Side-chain swaps in a minibinder against galactose-6-phosphate isomerase subunit LacA

The target was the LacA subunit of galactose-6-phosphate isomerase from Candidatus Hepatoplasma crinochetorum, or possibly one domain of it. The site comprised helical surfaces and neighbouring strands and loops, with both nonpolar and charged residues.

Target sequence: MKIFIVSKDRFQGYSNNLKNYLEKRLRKDVEIFLFEDELAYLKKVTEISRKIVEKNGEDRLITIDESGGLGFAASAKVKKMIVAQCADEHSAHMTREHNNAMGIALGANITSIYLAKEIARLFLETKFAAGRHMIRIDMLNKLA

Starting binder, 78 residues: MLFFFSFSFSSDDDDRLLVVIRPNDDDDDDDDDDDDNNSYLIIQFNTGSGSRVIVMRLEDLSLEQILEIFRRIRSYLQ

Predicted structure:
Amino acid sequence: MKIFIVSKDRFQGYSNNLKNYLEKRLRKDVEIFLFEDELAYLKKVTEISRKIVEKNGEDRLITIDESGGLGFAASAKVKKMIVAQCADEHSAHMTREHNNAMGIALGANITSIYLAKEIARLFLETKFAAGRHMIRIDMLNKLA
Amino acid sequence: MLFFFSFSFSSDDDDRLLVVIRPNDDDDDDDDDDDDNNSYLIIQFNTGSGSRVIVMRLEDLSLEQILEIFRRIRSYLQ
């Protein structure tokens, strides 16, 4: 499983902070792409989304822009790409909608870095369906 | 999955820009070959004496068109 972060360059601090957190948490390399040019950003989002679909949804995409809307729209154009928007509320219960999701779209102007870390962690750890039993226990502990 | 954004812009009345990106859910009929990528971009805003709704299929929009739409939305947020 490869993890891709595609971000606007203006959010490089936010995005690198998230990358470093996920690498330590998951013990996996996270590839990051930063773009000053908005069209180049959108093209990269669609390119990676196509790659993920071609590999049967094995890899994961995280997009970072102002509101999350551009990243979501660009990835949603790709047939069979399942992307979840993480909006202005802490949707730690993205469990049902994004269990099949191959990507999430974050808005750096809407979601704090602390909430983004939690959303991304749950998104990526929930993918470990082979460890369903452990996932259930972890969720119960967080609700208590 | 239903996304929507609620925006205020400083045009004439207390206008409100609502932007929704709606994933394809195909609930009216059986699931078949019509399940192309038909997610929608829905923009609702008030103009003076009424409201206007623009509905666009994402598959019909180029990346350049999507970018232009979001740039216009972003300018209203400032």

All structures, and the effect of every swap, were computed rather than measured. Each round altered the running best, initially the starting binder, and swaps were carried forward only when they improved on it.

In round 1 the binder was changed by F5→L, L61→Y and F70→L, and a large impairment of binding was predicted. F5 had rested against target S67, G69 and Q85, and F70 against target G69 and L70, while L61 made a backbone hydrogen bond to target K77. Glycine leaves room for a flat ring, which leucine may have filled poorly, but the variant could not be placed reliably.

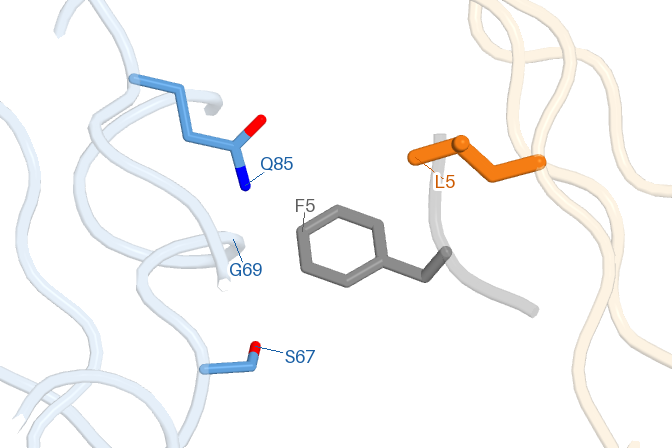
F5→L overlaid on the earlier pose near target S67, G69 and Q85, with the old side chain gray, the new one orange and target residues blue. Only one of the repeated predictions is pictured each time, with dashes for its possible hydrogen bonds; the text goes by what most predictions agree on, which may be fewer bonds.

After F3→P, F70→L and R74→Q in round 2, the binder showed a loss in predicted affinity. F3 had touched target F72 and A84, and R74 had formed a salt bridge with target E38, though near the like charge of target K8. The swaps removed two rings and that bridge together, and no dependable pose remained to separate their effects.

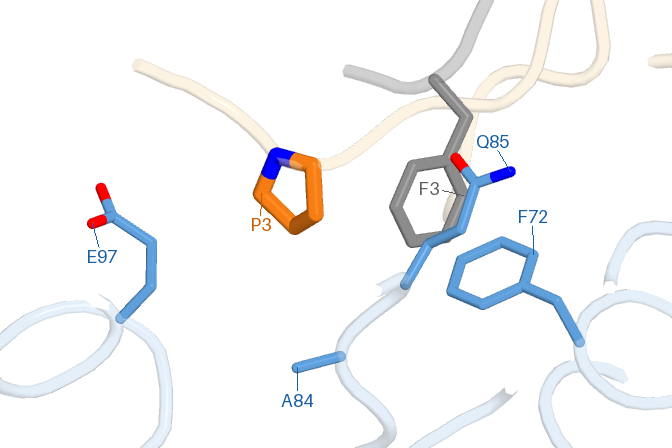
F3→P overlaid on the earlier pose, with target F72, A84, Q85 and E97.

Round 3 examined the I21→M, L58→Y, L63→M variant, and the computed result was a large loss. I21 had met target F72, L58 had met target A73 and K77, and L63 had lain among target L42, K43, T46 and K77. Longer or bulkier side chains may have fitted these surfaces badly, although the new arrangement was uncertain.

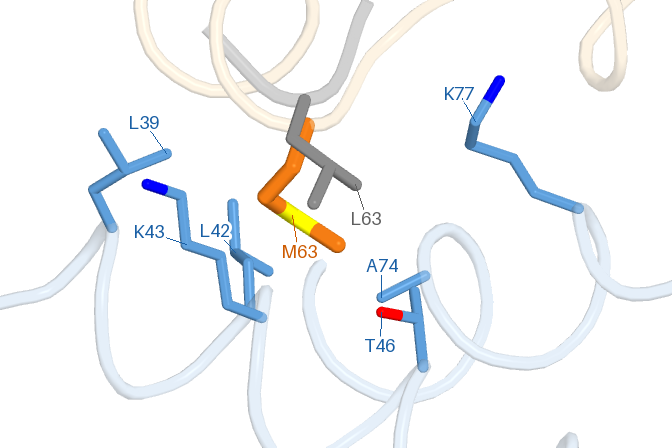
L63→M overlaid on the earlier pose, with target L42, K43, T46 and K77.

Round 4 introduced F5→A, D36→S and R71→N, with essentially no net effect on predicted binding. The binder shifted: A5 met target F72 in place of the former partners of F5, and F3 left target A84. N71 only grazed target E38, with which R71 had formed a salt bridge, and position 36 made no lasting contact. The ring at position 5 thus seemed dispensable in another pose.

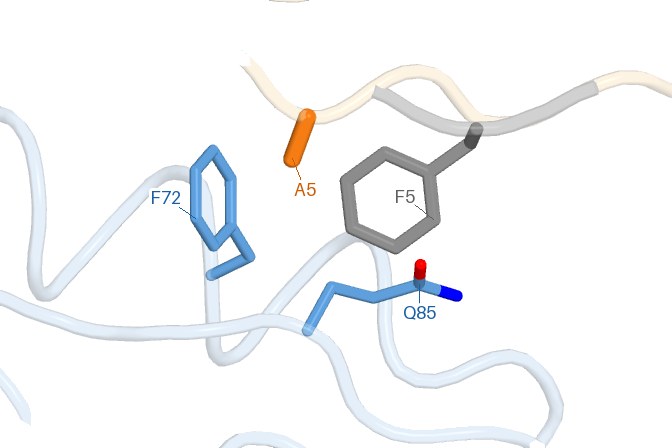
F5→A near target F72 and Q85, with the old binder overlaid on the new pose.

After F5→K and I21→R in round 5, predicted affinity was about level with the running best. The pose again moved. K5 found no stable partner, while R21 exchanged the contact with target F72 for a hydrogen bond to the backbone of target M81, which may have offset some lost packing.

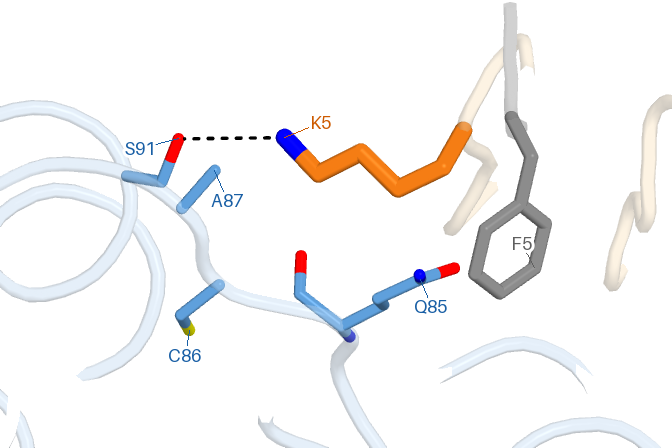
F5→K near target Q85, C86 and A87, with the old binder overlaid on the new pose.

The N37→D, R71→Q variant of round 6 gave approximate parity in modelled binding. Position 37 went from brushing target V78 to brushing target K80. Q71 lost the salt bridge to target E38, suggesting, as in round 4, that this bridge contributed little.

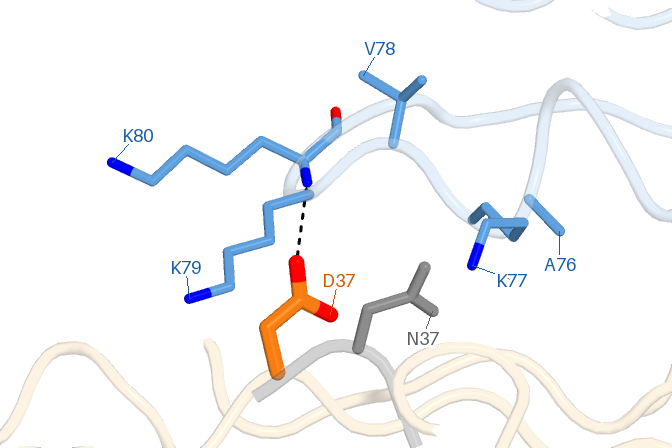
N37→D beside target V78, K79 and K80.

In round 7 the binder was changed by M1→Q, L2→R and D36→S, and binding was predicted to be enhanced. None of these positions held a lasting contact before or after. The pose shifted, however, so that binder S6 made a backbone hydrogen bond to target Q85 and binder F7 reached target I110. The benefit was probably indirect, and all three swaps were kept.

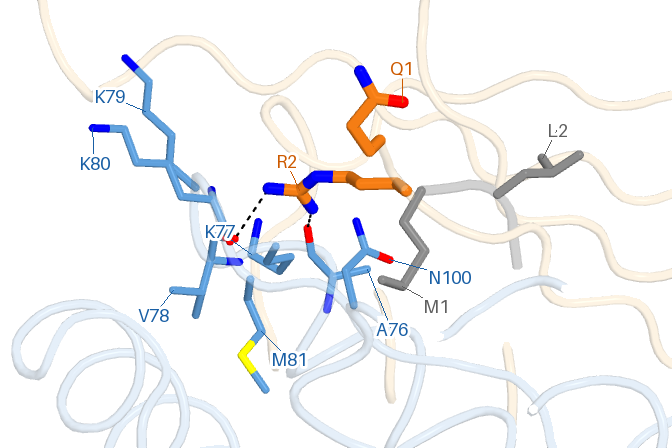
L2→R and M1→Q near target A76 to M81 and N100, with the old binder overlaid on the new pose.

After N37→R and L63→I in round 8, the binder lost predicted affinity. Position 37 stayed clear of the target. I63 retained target L42 and K43 but no longer reached T46, A74 or K77, while binder F7 left target S67 and I110, and binder I66 left target A73. Isoleucine branches nearer the backbone than leucine, and apparently matched this pocket less well.

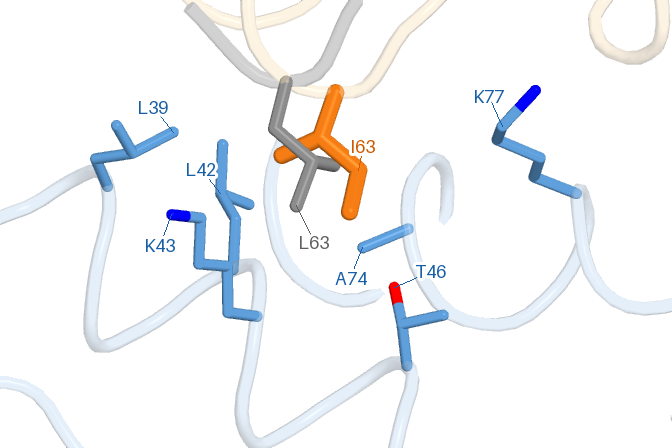
L63→I among target L42, K43, T46, A74 and K77.

Round 9 examined Q1→F, F5→L and L63→F, and the result was a large predicted loss. Q1 had been free, but F5 had covered target G68, G69, F72 and Q85. A phenyl ring may have crowded the pocket that held L63, although the variant's position was too uncertain to assign a cause.

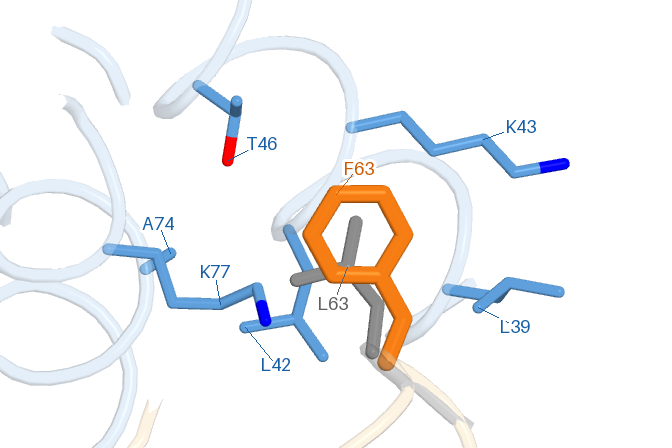
L63→F with target L42, K43, T46 and K77.

Round 10 brought F7→V, S36→N and L67→A, and enhanced binding was predicted. V7 kept target I110 but released S67, and position 36 remained free. Where L67 had touched target E38, L39, L42 and L70, alanine touched only E38. Binder R74 newly lay against target E66, so smaller side chains may have let the helix settle differently. This variant became the running best.

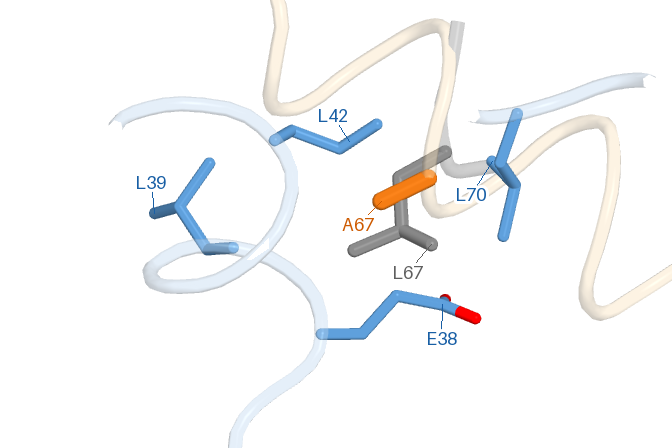
L67→A beside target E38, L39, L42 and L70.

After S39→M, I66→Y and A67→V in round 11, predicted affinity fell far below the running best. S39 had only skimmed target A76, I66 had rested on target A73 and K77, and A67 on target E38. Every swap added bulk, so crowding was plausible, but no reliable pose emerged to confirm it.

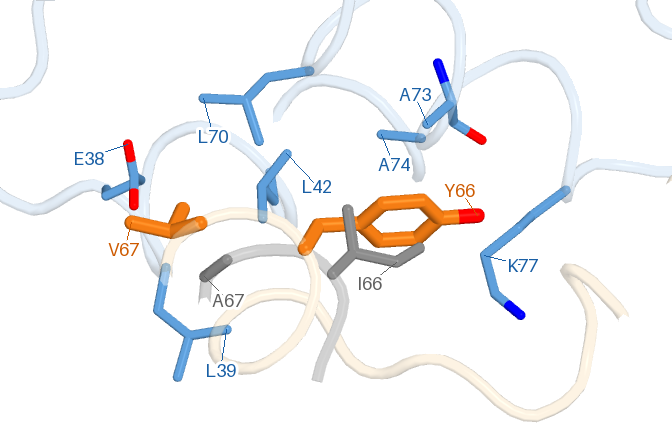
I66→Y and A67→V overlaid on the earlier pose, with target E38, L70, A73 and K77.

For the V7→F, L63→I, E64→M variant of round 12, the computed result was a large loss, with no trustworthy placement. V7 had touched target I110, and E64 target L39. Phenylalanine at position 7 had been accommodated earlier, whereas isoleucine at 63 had already accompanied a loss, which cast suspicion on the latter without isolating it.

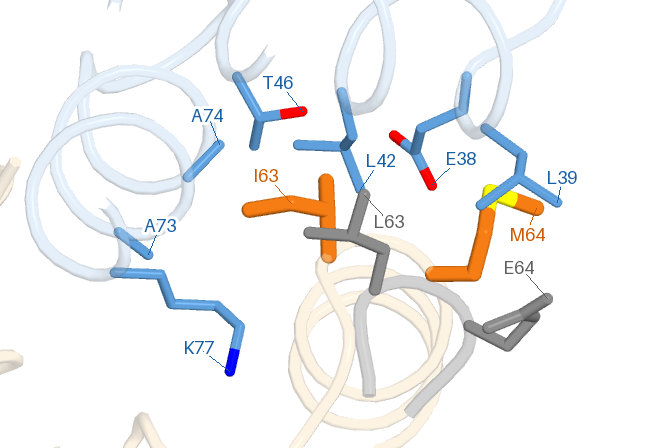
L63→I and E64→M overlaid on the earlier pose, with target L39, L42, T46 and K77.

In round 13 the binder was changed by I21→L and E59→F, and impaired binding was predicted. L21 preserved the contacts with target F72 and A73, and position 59 went from grazing target K77 to forming a backbone hydrogen bond with it. Binder F5 lost touch with target S67, but the contacts did not clearly explain the decline.

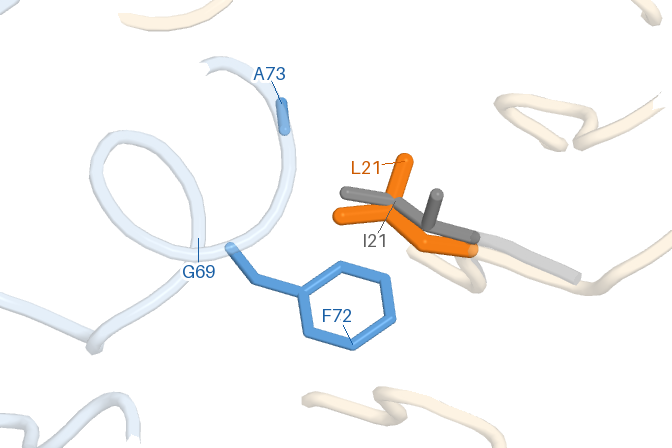
I21→L with target G69, F72 and A73.

After F4→H and S6→E in round 14, the binder gained predicted affinity, and both swaps were carried forward. H4 brushed target F72 and Q85 just as F4 had, and E6 kept the backbone hydrogen bond to target Q85. Such a bond needs no particular side chain, which could explain the tolerance but not the gain.

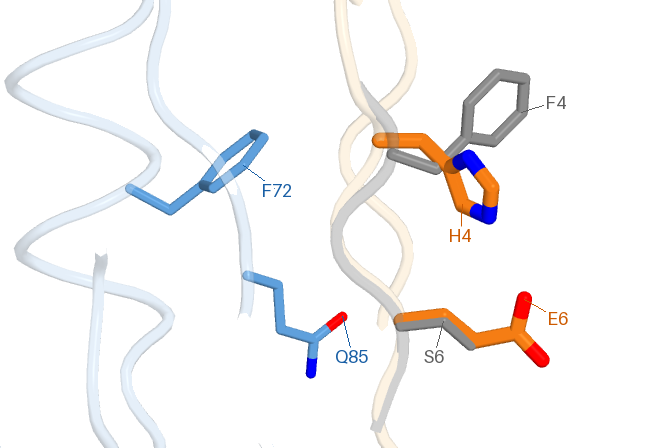
F4→H and S6→E beside target F72 and Q85.

Round 15 examined Q1→M, F3→Q and S8→L, and modelled binding weakened. F3 had by then been lying against target I82, A84, E97, H98 and A101, and glutamine held none of them. Position 1 lost its faint contact with target I82 and N100, and position 8 stayed free. The loss of nonpolar packing at position 3 was the likeliest cause.

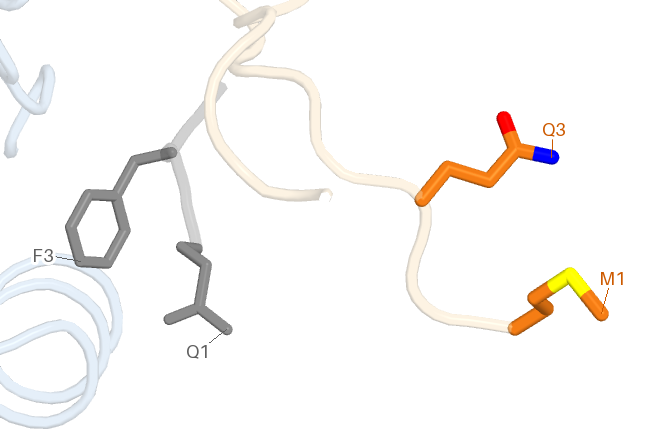
F3→Q and Q1→M, with the old binder overlaid on the new pose and no target residue near enough to be drawn.

Round 16 introduced F3→L, D14→G and V20→E, and an enhancement of binding was predicted. L3 retained only target I82 and A84, suggesting that this nonpolar pair was the useful part of the patch. Positions 14 and 20 stayed off the interface, while binder R2 gained a hydrogen bond to the backbone of target A76. The three swaps entered the running best together.

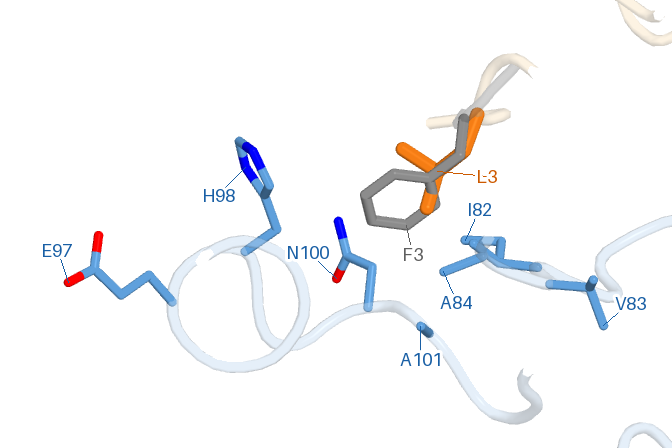
F3→L with target I82, A84, E97, H98 and A101.

After L3→V, F5→Y and F70→V in round 17, the binder showed a large loss in predicted affinity and could not be placed with confidence. Valine shortened the side chains that had reached target I82 and A84 from position 3, and target G69 and L70 from position 70. Tyrosine added a hydroxyl to the ring over target G68, G69 and F72. Any of these could have disturbed the fit.

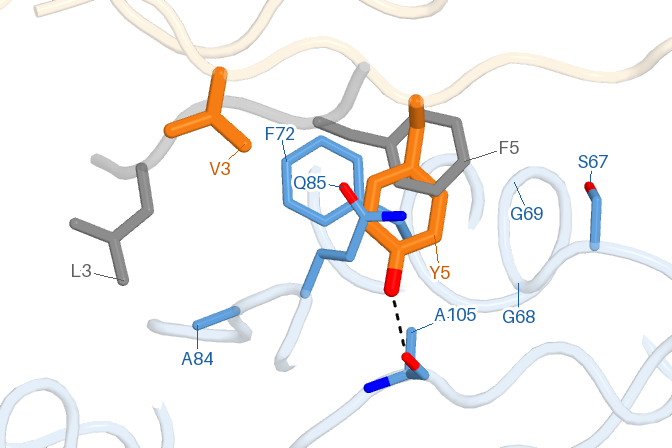
F5→Y and L3→V with target G68, G69, F72, A84 and Q85.

The Q1→L, R2→W, L3→W variant was examined in round 18, and the result was a predicted loss. W2 gave up the hydrogen bond to target A76 and only skimmed V83 and A84. W3 kept target I82 but exchanged A84 for N99, and position 1 lost its light contact with target I82. The large indole rings appeared to be poor substitutes here.

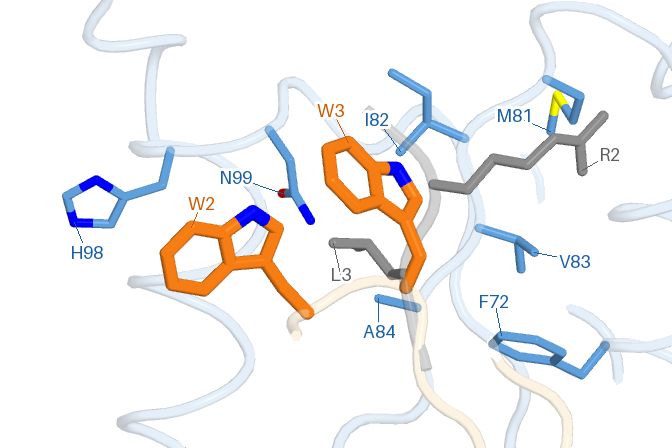
L3→W and R2→W with target I82, V83, A84 and N99.

The best design overall was that of round 16, which combined the swaps of rounds 7, 10, 14 and 16. It was predicted to bind far better than the starting binder, with a confidently modelled interface.

Final sequence: QRLHFEVSFSSDDGDRLLVEIRPNDDDDDDDDDDDNNNSYLIIQFNTGSGSRVIVMRLEDLSLEQIAEIFRRIRSYLQ

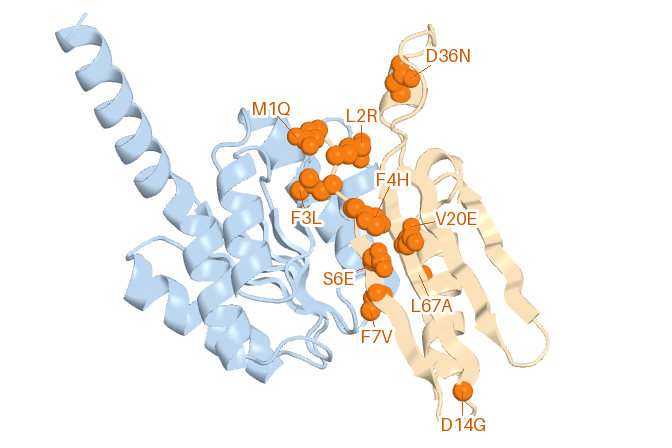
The final complex, with the target pale blue, the binder pale orange and side chains that differ from the start as orange spheres.

Because swaps always came in groups, the preferences of this target could only be inferred. On the binder's second helix, the predictions favored leucine at 63 against target L42, K43, T46 and K77, isoleucine at 66 against target A73 and K77, and phenylalanine at 70 over target G69 and L70. Alanine suited position 67, and R74 formed salt bridges with target E38 and E66, whereas the charge at binder position 71 seemed expendable. The binder's L58 and L61 held target K77 through backbone hydrogen bonds.

Near the binder's N-terminus, the predictions favored arginine at 2 for the backbone of target A76, leucine at 3 for target I82 and A84, a backbone hydrogen bond from position 6 to target Q85, and valine at 7 for target I110. Binder F5 and I21 flanked target F72 in the final pose, although other poses managed without them. The swaps to avoid, on these predictions, were replacements of L63 or F70, leucine or tyrosine at 5, proline, glutamine, valine or tryptophan at 3, and added bulk at 66 and 67 together.